The target is an RlmF-related methyltransferase from Vibrio.

Target sequence: GGQKSELWCPGGEAAFIMKMARESQLFATQVLWFTTLISKKDNIDMVRSELGKLRAKQVEVVEMSQGQKVSRFLAWSFMDDEQRQEWIAL

Starting nanobody, numbered sequentially along the chain: EVQLVESGGGLVQPGGSLTLSCAASGFTSIIPFMAWYRQAPGKKRELVAYIPLGFIIEYMKSVKGRFTISRDNAKNSVYLQMNSLRAEDTAVYYCAAEGVGVFRTYWGQGTLVTVSS

Co-folded model of the target and the binder:
Amino acid sequence: GGQKSELWCPGGEAAFIMKMARESQLFATQVLWFTTLISKKDNIDMVRSELGKLRAKQVEVVEMSQGQKVSRFLAWSFMDDEQRQEWIAL
Amino acid sequence: EVQLVESGGGLVQPGGSLTLSCAASGFTSIIPFMAWYRQAPGKKRELVAYIPLGFIIEYMKSVKGRFTISRDNAKNSVYLQMNSLRAEDTAVYYCAAEGVGVFRTYWGQGTLVTVSS
């Protein structure tokens, strides 16, 4: 029934992002920053809370603007500043 | 088709300076994540510096204070100003870019920097 994409449309994006966040934890010491698009402002707090439970050390929400087009991405890292410097030195 | 084209490599004396440039084309929006890597003969490719849009720029420790990464978003270009160059900076330097949520890194073909008397 229904559109397949409605479970995966803006109303469902939080579920996809939370799955990505949980899977990213497996690579916490191997990847400096994980990123994803986030279209609904309302989902930001929910996803930020999940990343906190996963012990992400830093979470950034960034607006990308070029001319009149604005979009938004979420970035998170399981490393603090010192840990990222240690990773870069490896 | 995505393309990254580096320029600015060459031969320079120790203590000298060089500016590397990388122009990105084929992306449909601003590139959120750009970086410079380098690879010396017989060594693995290493991250030199990265510049995310809107948050922390980071450098490898051996170049901090000598190299500066910057970007021009209108041109989708990234730059590496290299000052106080040393022999150990000799390498092929590669520009890299990643889109948001994409697990694919796009690479340029590299530009050779040789630091030698």

All structures and binding outcomes here are computed predictions, not measurements.

## Mutant 1

With Phe33 to Leu, Phe55 to Gly and Val102 to Glu in the binder, predicted binding weakens sharply from the start. Phe33 in CDR1 originally rests on target Trp33, and Phe55 in CDR2 on target Trp33, Glu60, Val62, Phe73 and Ala75. The mutant has no reliable pose, possibly because both rings are gone.

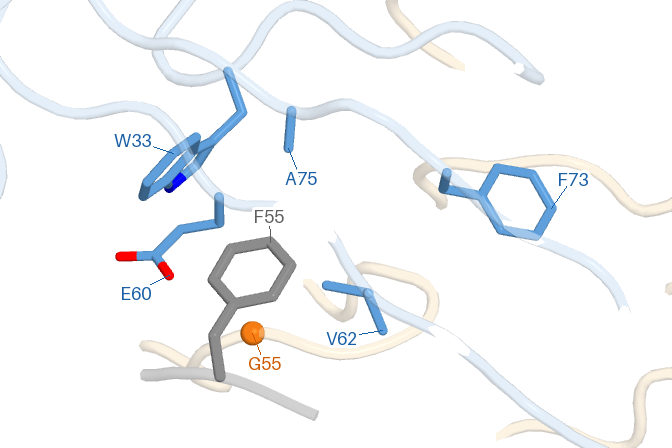
Phe55 to Gly (old side chain gray, new orange) with target Trp33, Glu60, Val62, Phe73 and Ala75 (blue). Dashes in these pictures mark polar contacts in a single prediction; the text follows the consensus of the predictions, so the two can differ.

## Mutant 2

The mutant with Phe33 to Glu, Ile57 to Thr and Thr105 to Phe is set against the incumbent, still the starting design, and its predicted binding is inferior. Of these residues, only Phe33 starts with a steady contact, to target Trp33. No dependable pose emerges, and no single edit can be blamed.

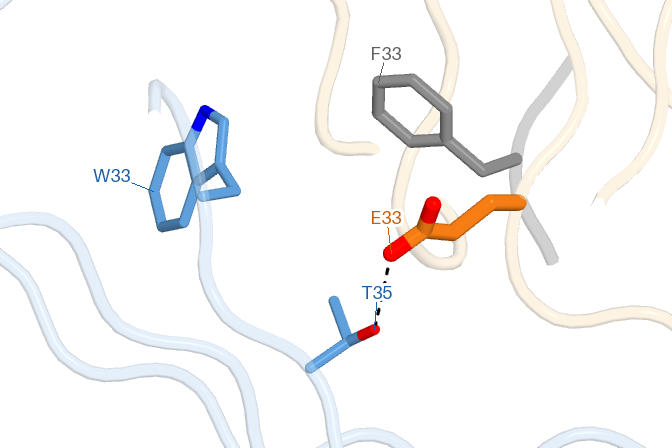
Phe33 to Glu near target Trp33 and Thr35.

## Mutant 3

For Gly54 to Ser, the prediction is that binding deteriorates. The CDR2 glycine only grazes target Val62, and the mutant cannot be placed with confidence, so the contacts leave the loss unexplained.

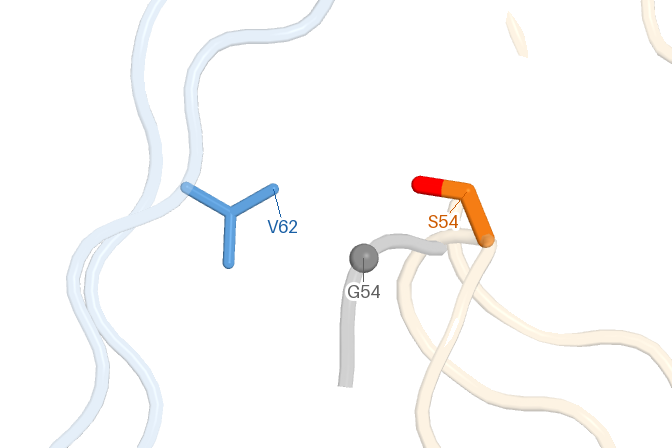
Gly54 to Ser, laid onto the incumbent's pose, beside target Val62.

## Mutant 4

With Phe55 to Gly, Glu98 to Gln and Val102 to Glu, modelled binding weakens greatly. Neither CDR3 residue has a stable partner in the incumbent, so suspicion falls on the lost Phe55 packing, although the mutant's pose is uncertain.

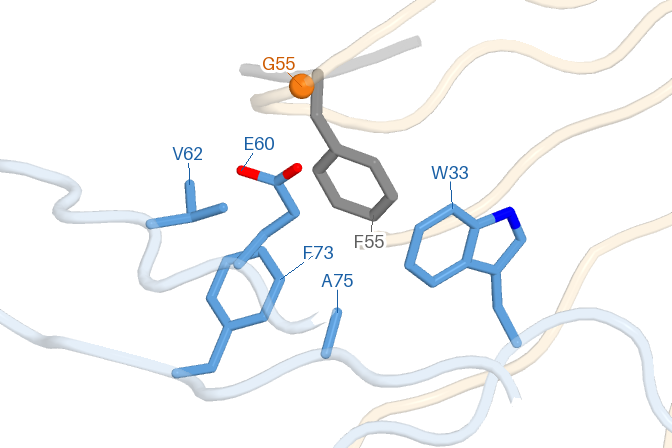
Phe55 to Gly with target Trp33, Glu60, Val62, Phe73 and Ala75.

## Mutant 5

Set against the incumbent, the mutant with Ile30 to Ser, Phe33 to Leu and Glu58 to Gln is far inferior in predicted binding. Binder Glu58 forms a salt bridge with target Arg84 and touches Ile88, though it sits near the like-charged Asp81. Glutamine removes that charge, leucine replaces a ring against target Trp33, and serine shortens a side chain that brushes target Met64 and Gln66. The new pose is unresolved, and these effects cannot be separated.

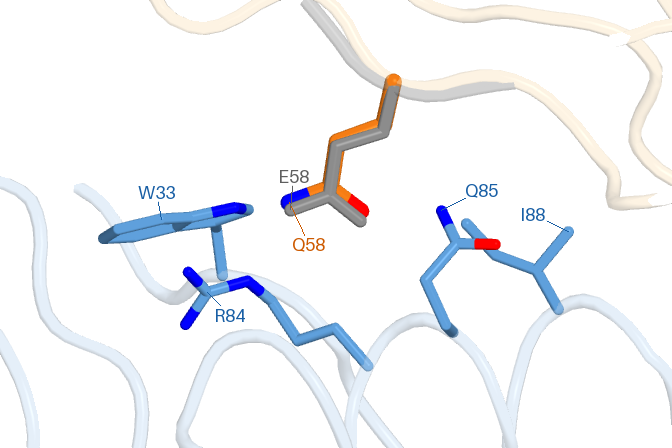
Glu58 to Gln, laid onto the incumbent's pose, with target Trp33, Arg84, Gln85 and Ile88.

## Mutant 6

For Phe55 to Gly, Ile56 to Arg and Val102 to Glu, the computed result is that binding deteriorates severely. Ile56 lightly touches target Gln58, Asp81 and Arg84, so arginine could meet either charge there. No trustworthy pose shows which, and the Phe55 ring is again missing.

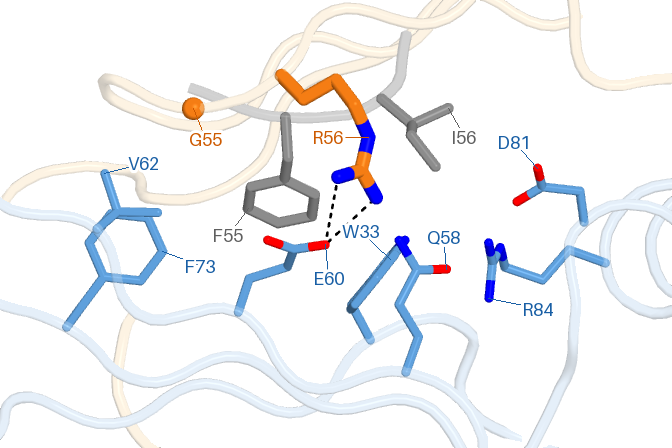
Phe55 to Gly and Ile56 to Arg with target residues including Trp33, Phe73, Asp81 and Arg84.

## Mutant 7

With Phe55 to Gly alone, predicted binding weakens sharply and the pose is again unreliable. This edit could by itself account for mutants 1, 4 and 6. The starting interface appears to depend on the ring covering the nonpolar patch of target Trp33, Val62, Phe73 and Ala75, which glycine cannot do.

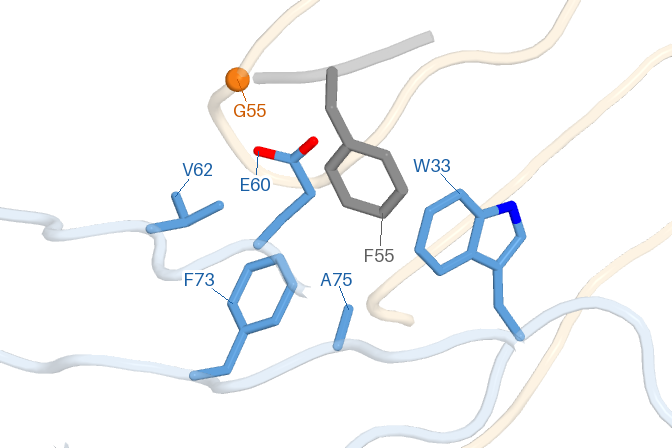
Phe55 to Gly facing target Trp33, Glu60, Val62, Phe73 and Ala75.

## Mutant 8

The Gly101 to Asn mutant is compared with the incumbent, and its predicted binding is about the same. This CDR3 residue keeps its backbone pairing with target Thr35, and now hydrogen bonds to Thr36 and lies against Phe16 and Met20. However, the pose shifts, breaking the Glu58 salt bridge and the packing of binder Leu47 and Tyr50. These losses may offset the gains, and the edit is not kept.

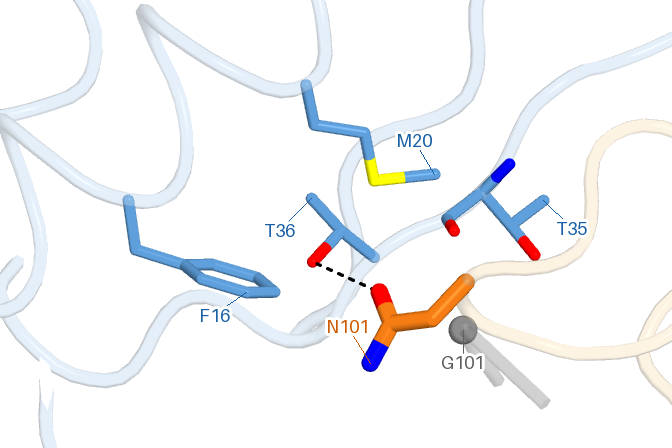
Gly101 to Asn with target Phe16, Met20, Thr35 and Thr36.

## Mutant 9

For Phe33 to Glu, Pro52 to Leu and Glu98 to Gln, the prediction is that binding improves greatly. Binder position 33 gives up target Trp33, while Leu52 reaches that ring where proline had no steady contact. Position 98 has no stable partner before or after.

Binder Ile56 also settles against target Trp33 and Glu60, and Ile30 against target Ser65, as Phe55 leaves target Trp33, Phe73 and Ala75. Aliphatic CDR2 side chains may cover the tryptophan better, but no edit is isolated. This mutant becomes the incumbent.

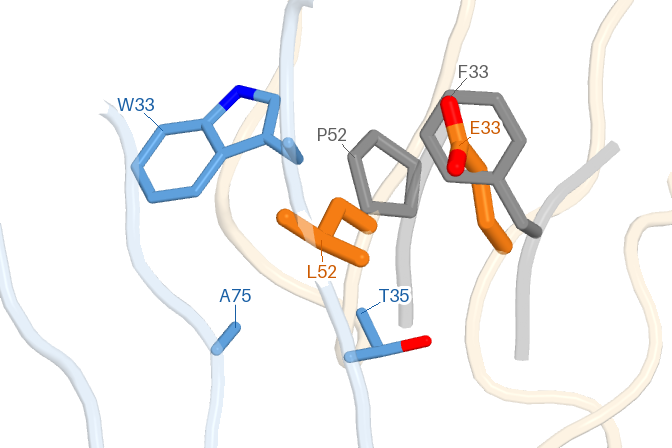
Phe33 to Glu and Pro52 to Leu with target Trp33, Thr35 and Ala75.

## Mutant 10

With Pro32 to Gly, modelled binding weakens. The CDR1 proline sits against target Thr35 and Phe73, whereas glycine only skims Thr35, and nearby binder Ile30 loses target Met64 and Ser65. Proline probably supplies both packing surface and loop rigidity, and it stays.

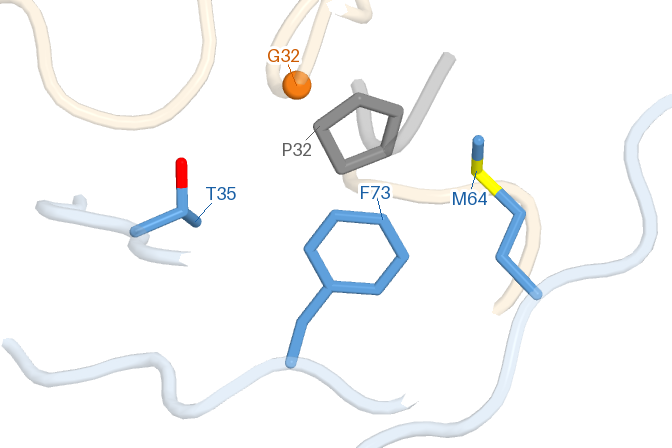
Pro32 to Gly with target Thr35, Met64 and Phe73.

## Mutant 11

The Gly99 to Pro mutant is set against the incumbent, and its predicted binding is superior. Neither residue holds a steady target contact. Elsewhere, binder Ile30 gains target Val70 and binder Phe103 loses target Phe34, which hardly explains the improvement. Proline may stiffen CDR3 in a useful shape, and it is carried forward.

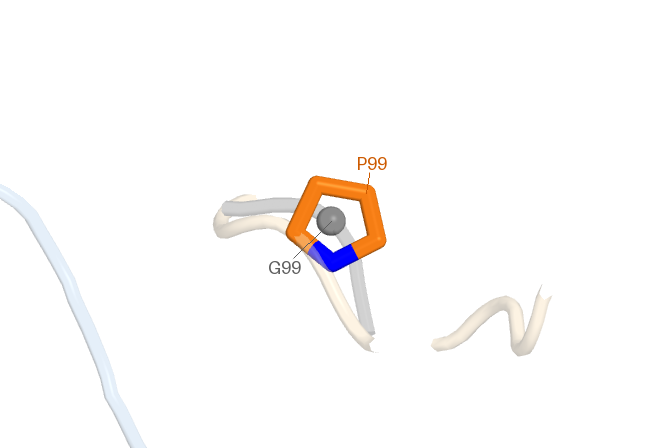
Gly99 to Pro, with no target residue close enough to draw.

## Mutant 12

For Thr105 to Glu, the computed result is that binding deteriorates. Neither side chain engages the target. Binder Ile30 loses target Lys69 and Val70 while other contacts form, so the cause is unclear. The edit is dropped.

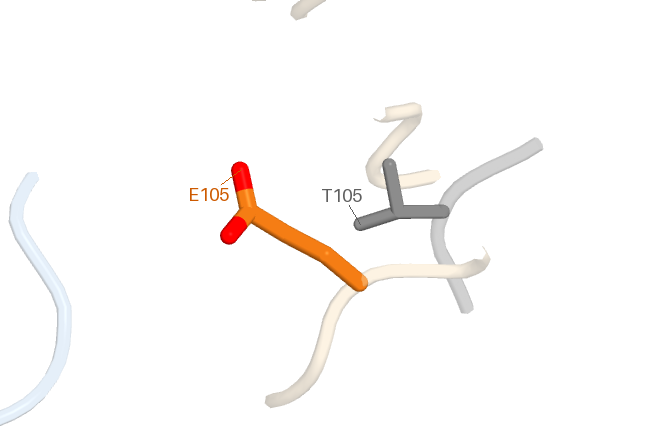
Thr105 to Glu, with no target residue within drawing range.

## Mutant 13

With Pro32 to Gly, now alongside Pro99, predicted binding weakens again. Packing against target Thr35 and Phe73 dwindles to a light touch on Thr35, and binder Ile30 loses target Met64, Ser65 and Gln66. The repeat suggests that Pro32 helps position its CDR1 neighbour.

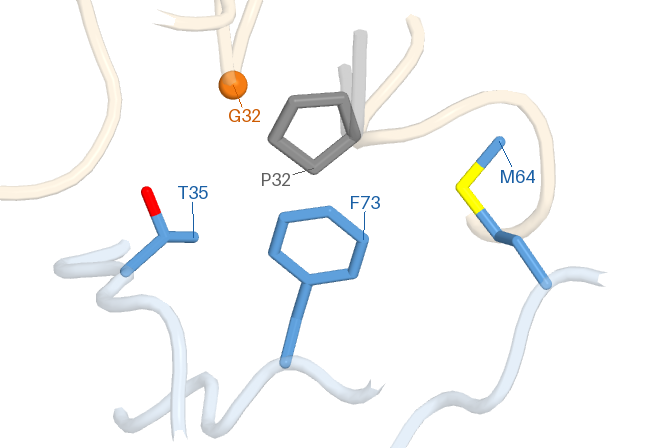
Pro32 to Gly beside target Thr35, Met64 and Phe73.

## Mutant 14

Compared with the incumbent, the mutant with Ile57 to Thr, Gly101 to Asn and Thr105 to Phe is superior in modelled binding. Gly101 has no steady contact in the incumbent, but Asn101 nestles against target Phe16 and Met20, pairs backbones with Thr35 and hydrogen bonds to Thr36. Positions 57 and 105 remain without stable partners, making asparagine the likeliest contributor, though it is not isolated here. All three edits are kept.

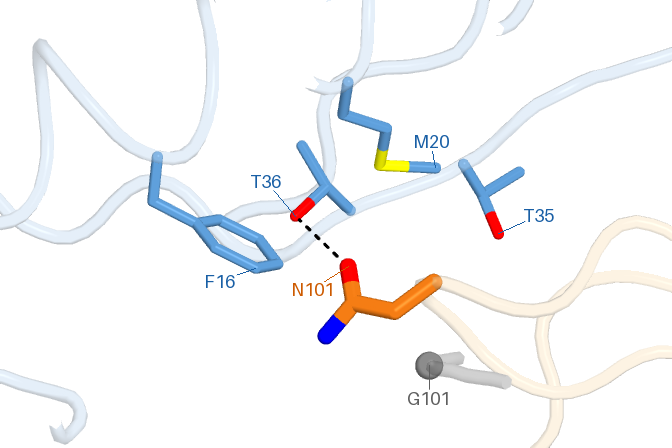
Gly101 to Asn among target Phe16, Met20, Thr35 and Thr36.

## Mutant 15

For the reversion Asn101 to Gly, the prediction is that binding deteriorates severely. The backbone bond to target Thr35 survives, but contacts with Phe16, Met20 and Thr36 vanish, and binder Val100 loses target Thr35. This isolates the value of Asn101 in this background, probably as a compact side chain that both packs and hydrogen bonds. It is retained.

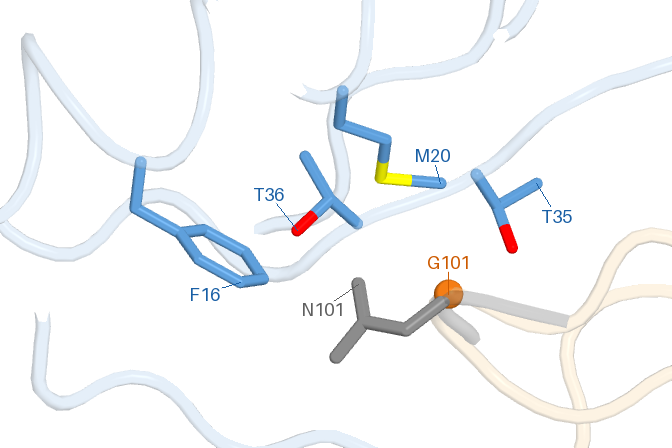
Asn101 to Gly with target Phe16, Met20, Thr35 and Thr36.

## Mutant 16

With Gly54 to Ser, predicted binding holds steady. Either residue merely brushes target Met64. The penalty in mutant 3 thus seems to depend on the surrounding interface, and the incumbent keeps glycine.

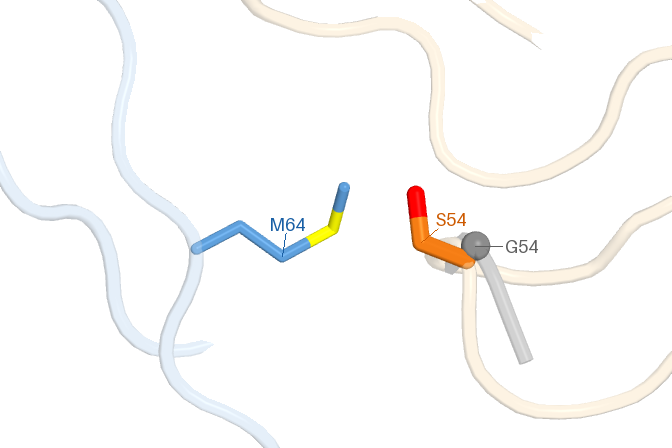
Gly54 to Ser beside target Met64.

## Mutant 17

The mutant with Pro32 to Gly, Ile56 to Arg and Arg104 to Gly is set against the incumbent, and its predicted binding is roughly equal. Arg56 preserves the isoleucine's contact with target Trp33 and adds a salt bridge to Asp81, though close to the positive Arg84. That bridge may compensate for the packing on target Thr35 and Phe73 lost with Pro32. Position 104 has no steady contact either way, and the incumbent stands.

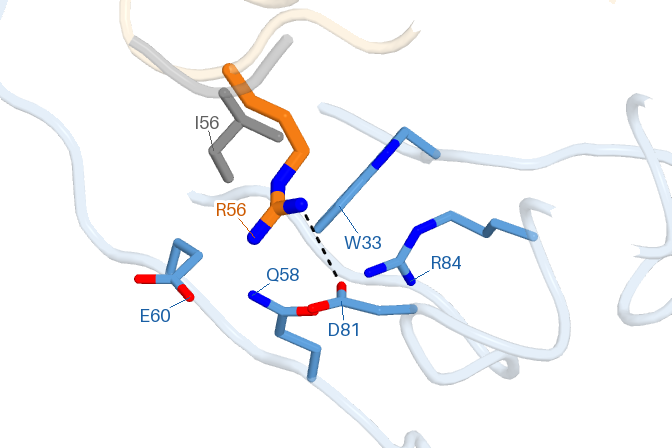
Ile56 to Arg with target Trp33, Gln58, Glu60, Asp81 and Arg84.

## Mutant 18

For Ile30 to Leu, Tyr50 to Gly and Glu58 to Lys, the computed result is that binding deteriorates greatly. Leu30 keeps target Phe73 but loses Met64 and Gln66. Gly50 forfeits the tyrosine's packing against target Leu32 and Trp33 and its hydrogen bond to Trp33. Lys58 removes a like-charge pairing with target Asp81 but loses the hydrogen bond to Gln85. The missing tyrosine plausibly costs most, but it is not tested alone.

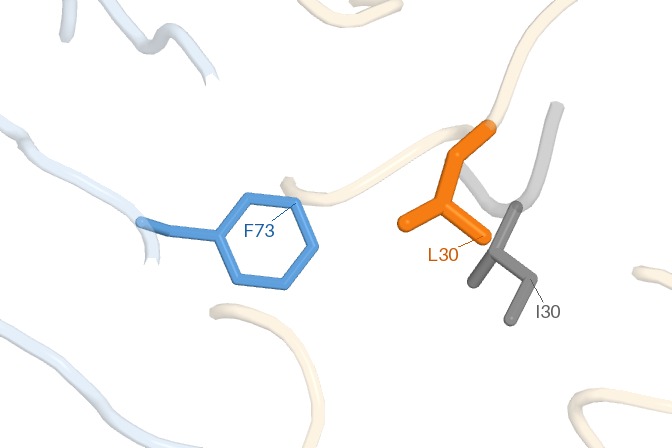
Ile30 to Leu near target Phe73, with the old binder laid onto the new pose.

## What the target wants from a binder

The best design is mutant 14, predicted to bind far better than the start. It carries Phe33 to Glu, Pro52 to Leu, Ile57 to Thr, Glu98 to Gln, Gly99 to Pro, Gly101 to Asn and Thr105 to Phe.

Final sequence: EVQLVESGGGLVQPGGSLTLSCAASGFTSIIPEMAWYRQAPGKKRELVAYILLGFITEYMKSVKGRFTISRDNAKNSVYLQMNSLRAEDTAVYYCAAQPVNVFRFYWGQGTLVTVSS

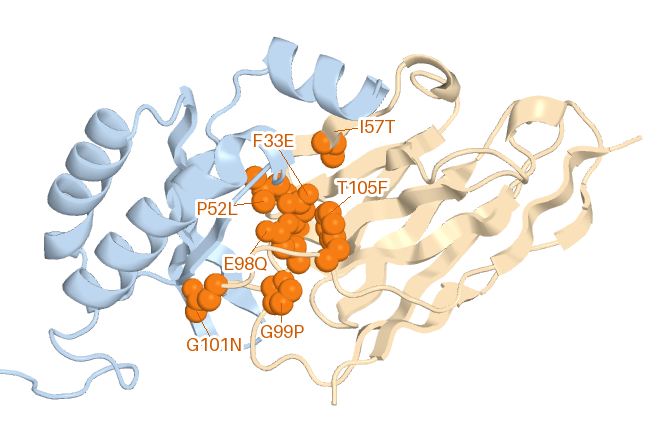
The final complex, target pale blue and binder pale orange, with side chains that differ from the start as orange spheres.

The predictions favor nonpolar cover over the target's strands. Binder Tyr50, Leu52 and Ile56 surround target Trp33, while binder Ile30, Pro32, Leu53, Phe55 and Val100 cover the surface around target Val62, Met64 and Phe73. In CDR3, they favor proline at 99 and, in the final background, asparagine at 101, which reaches both the target strand at Thr35 and Thr36 and the helix at Phe16 and Met20. Binder Phe103 lays an aromatic ring along that helix, and Glu58 and Tyr59 hydrogen bond to target Gln85.

The predictions generally disfavor glycine in place of a packing side chain, as shown singly at binder positions 32, 55 and 101 and suggested at 50. These preferences depend on context, since the same edit at 54 or 101 fares differently as the rest of the binder changes.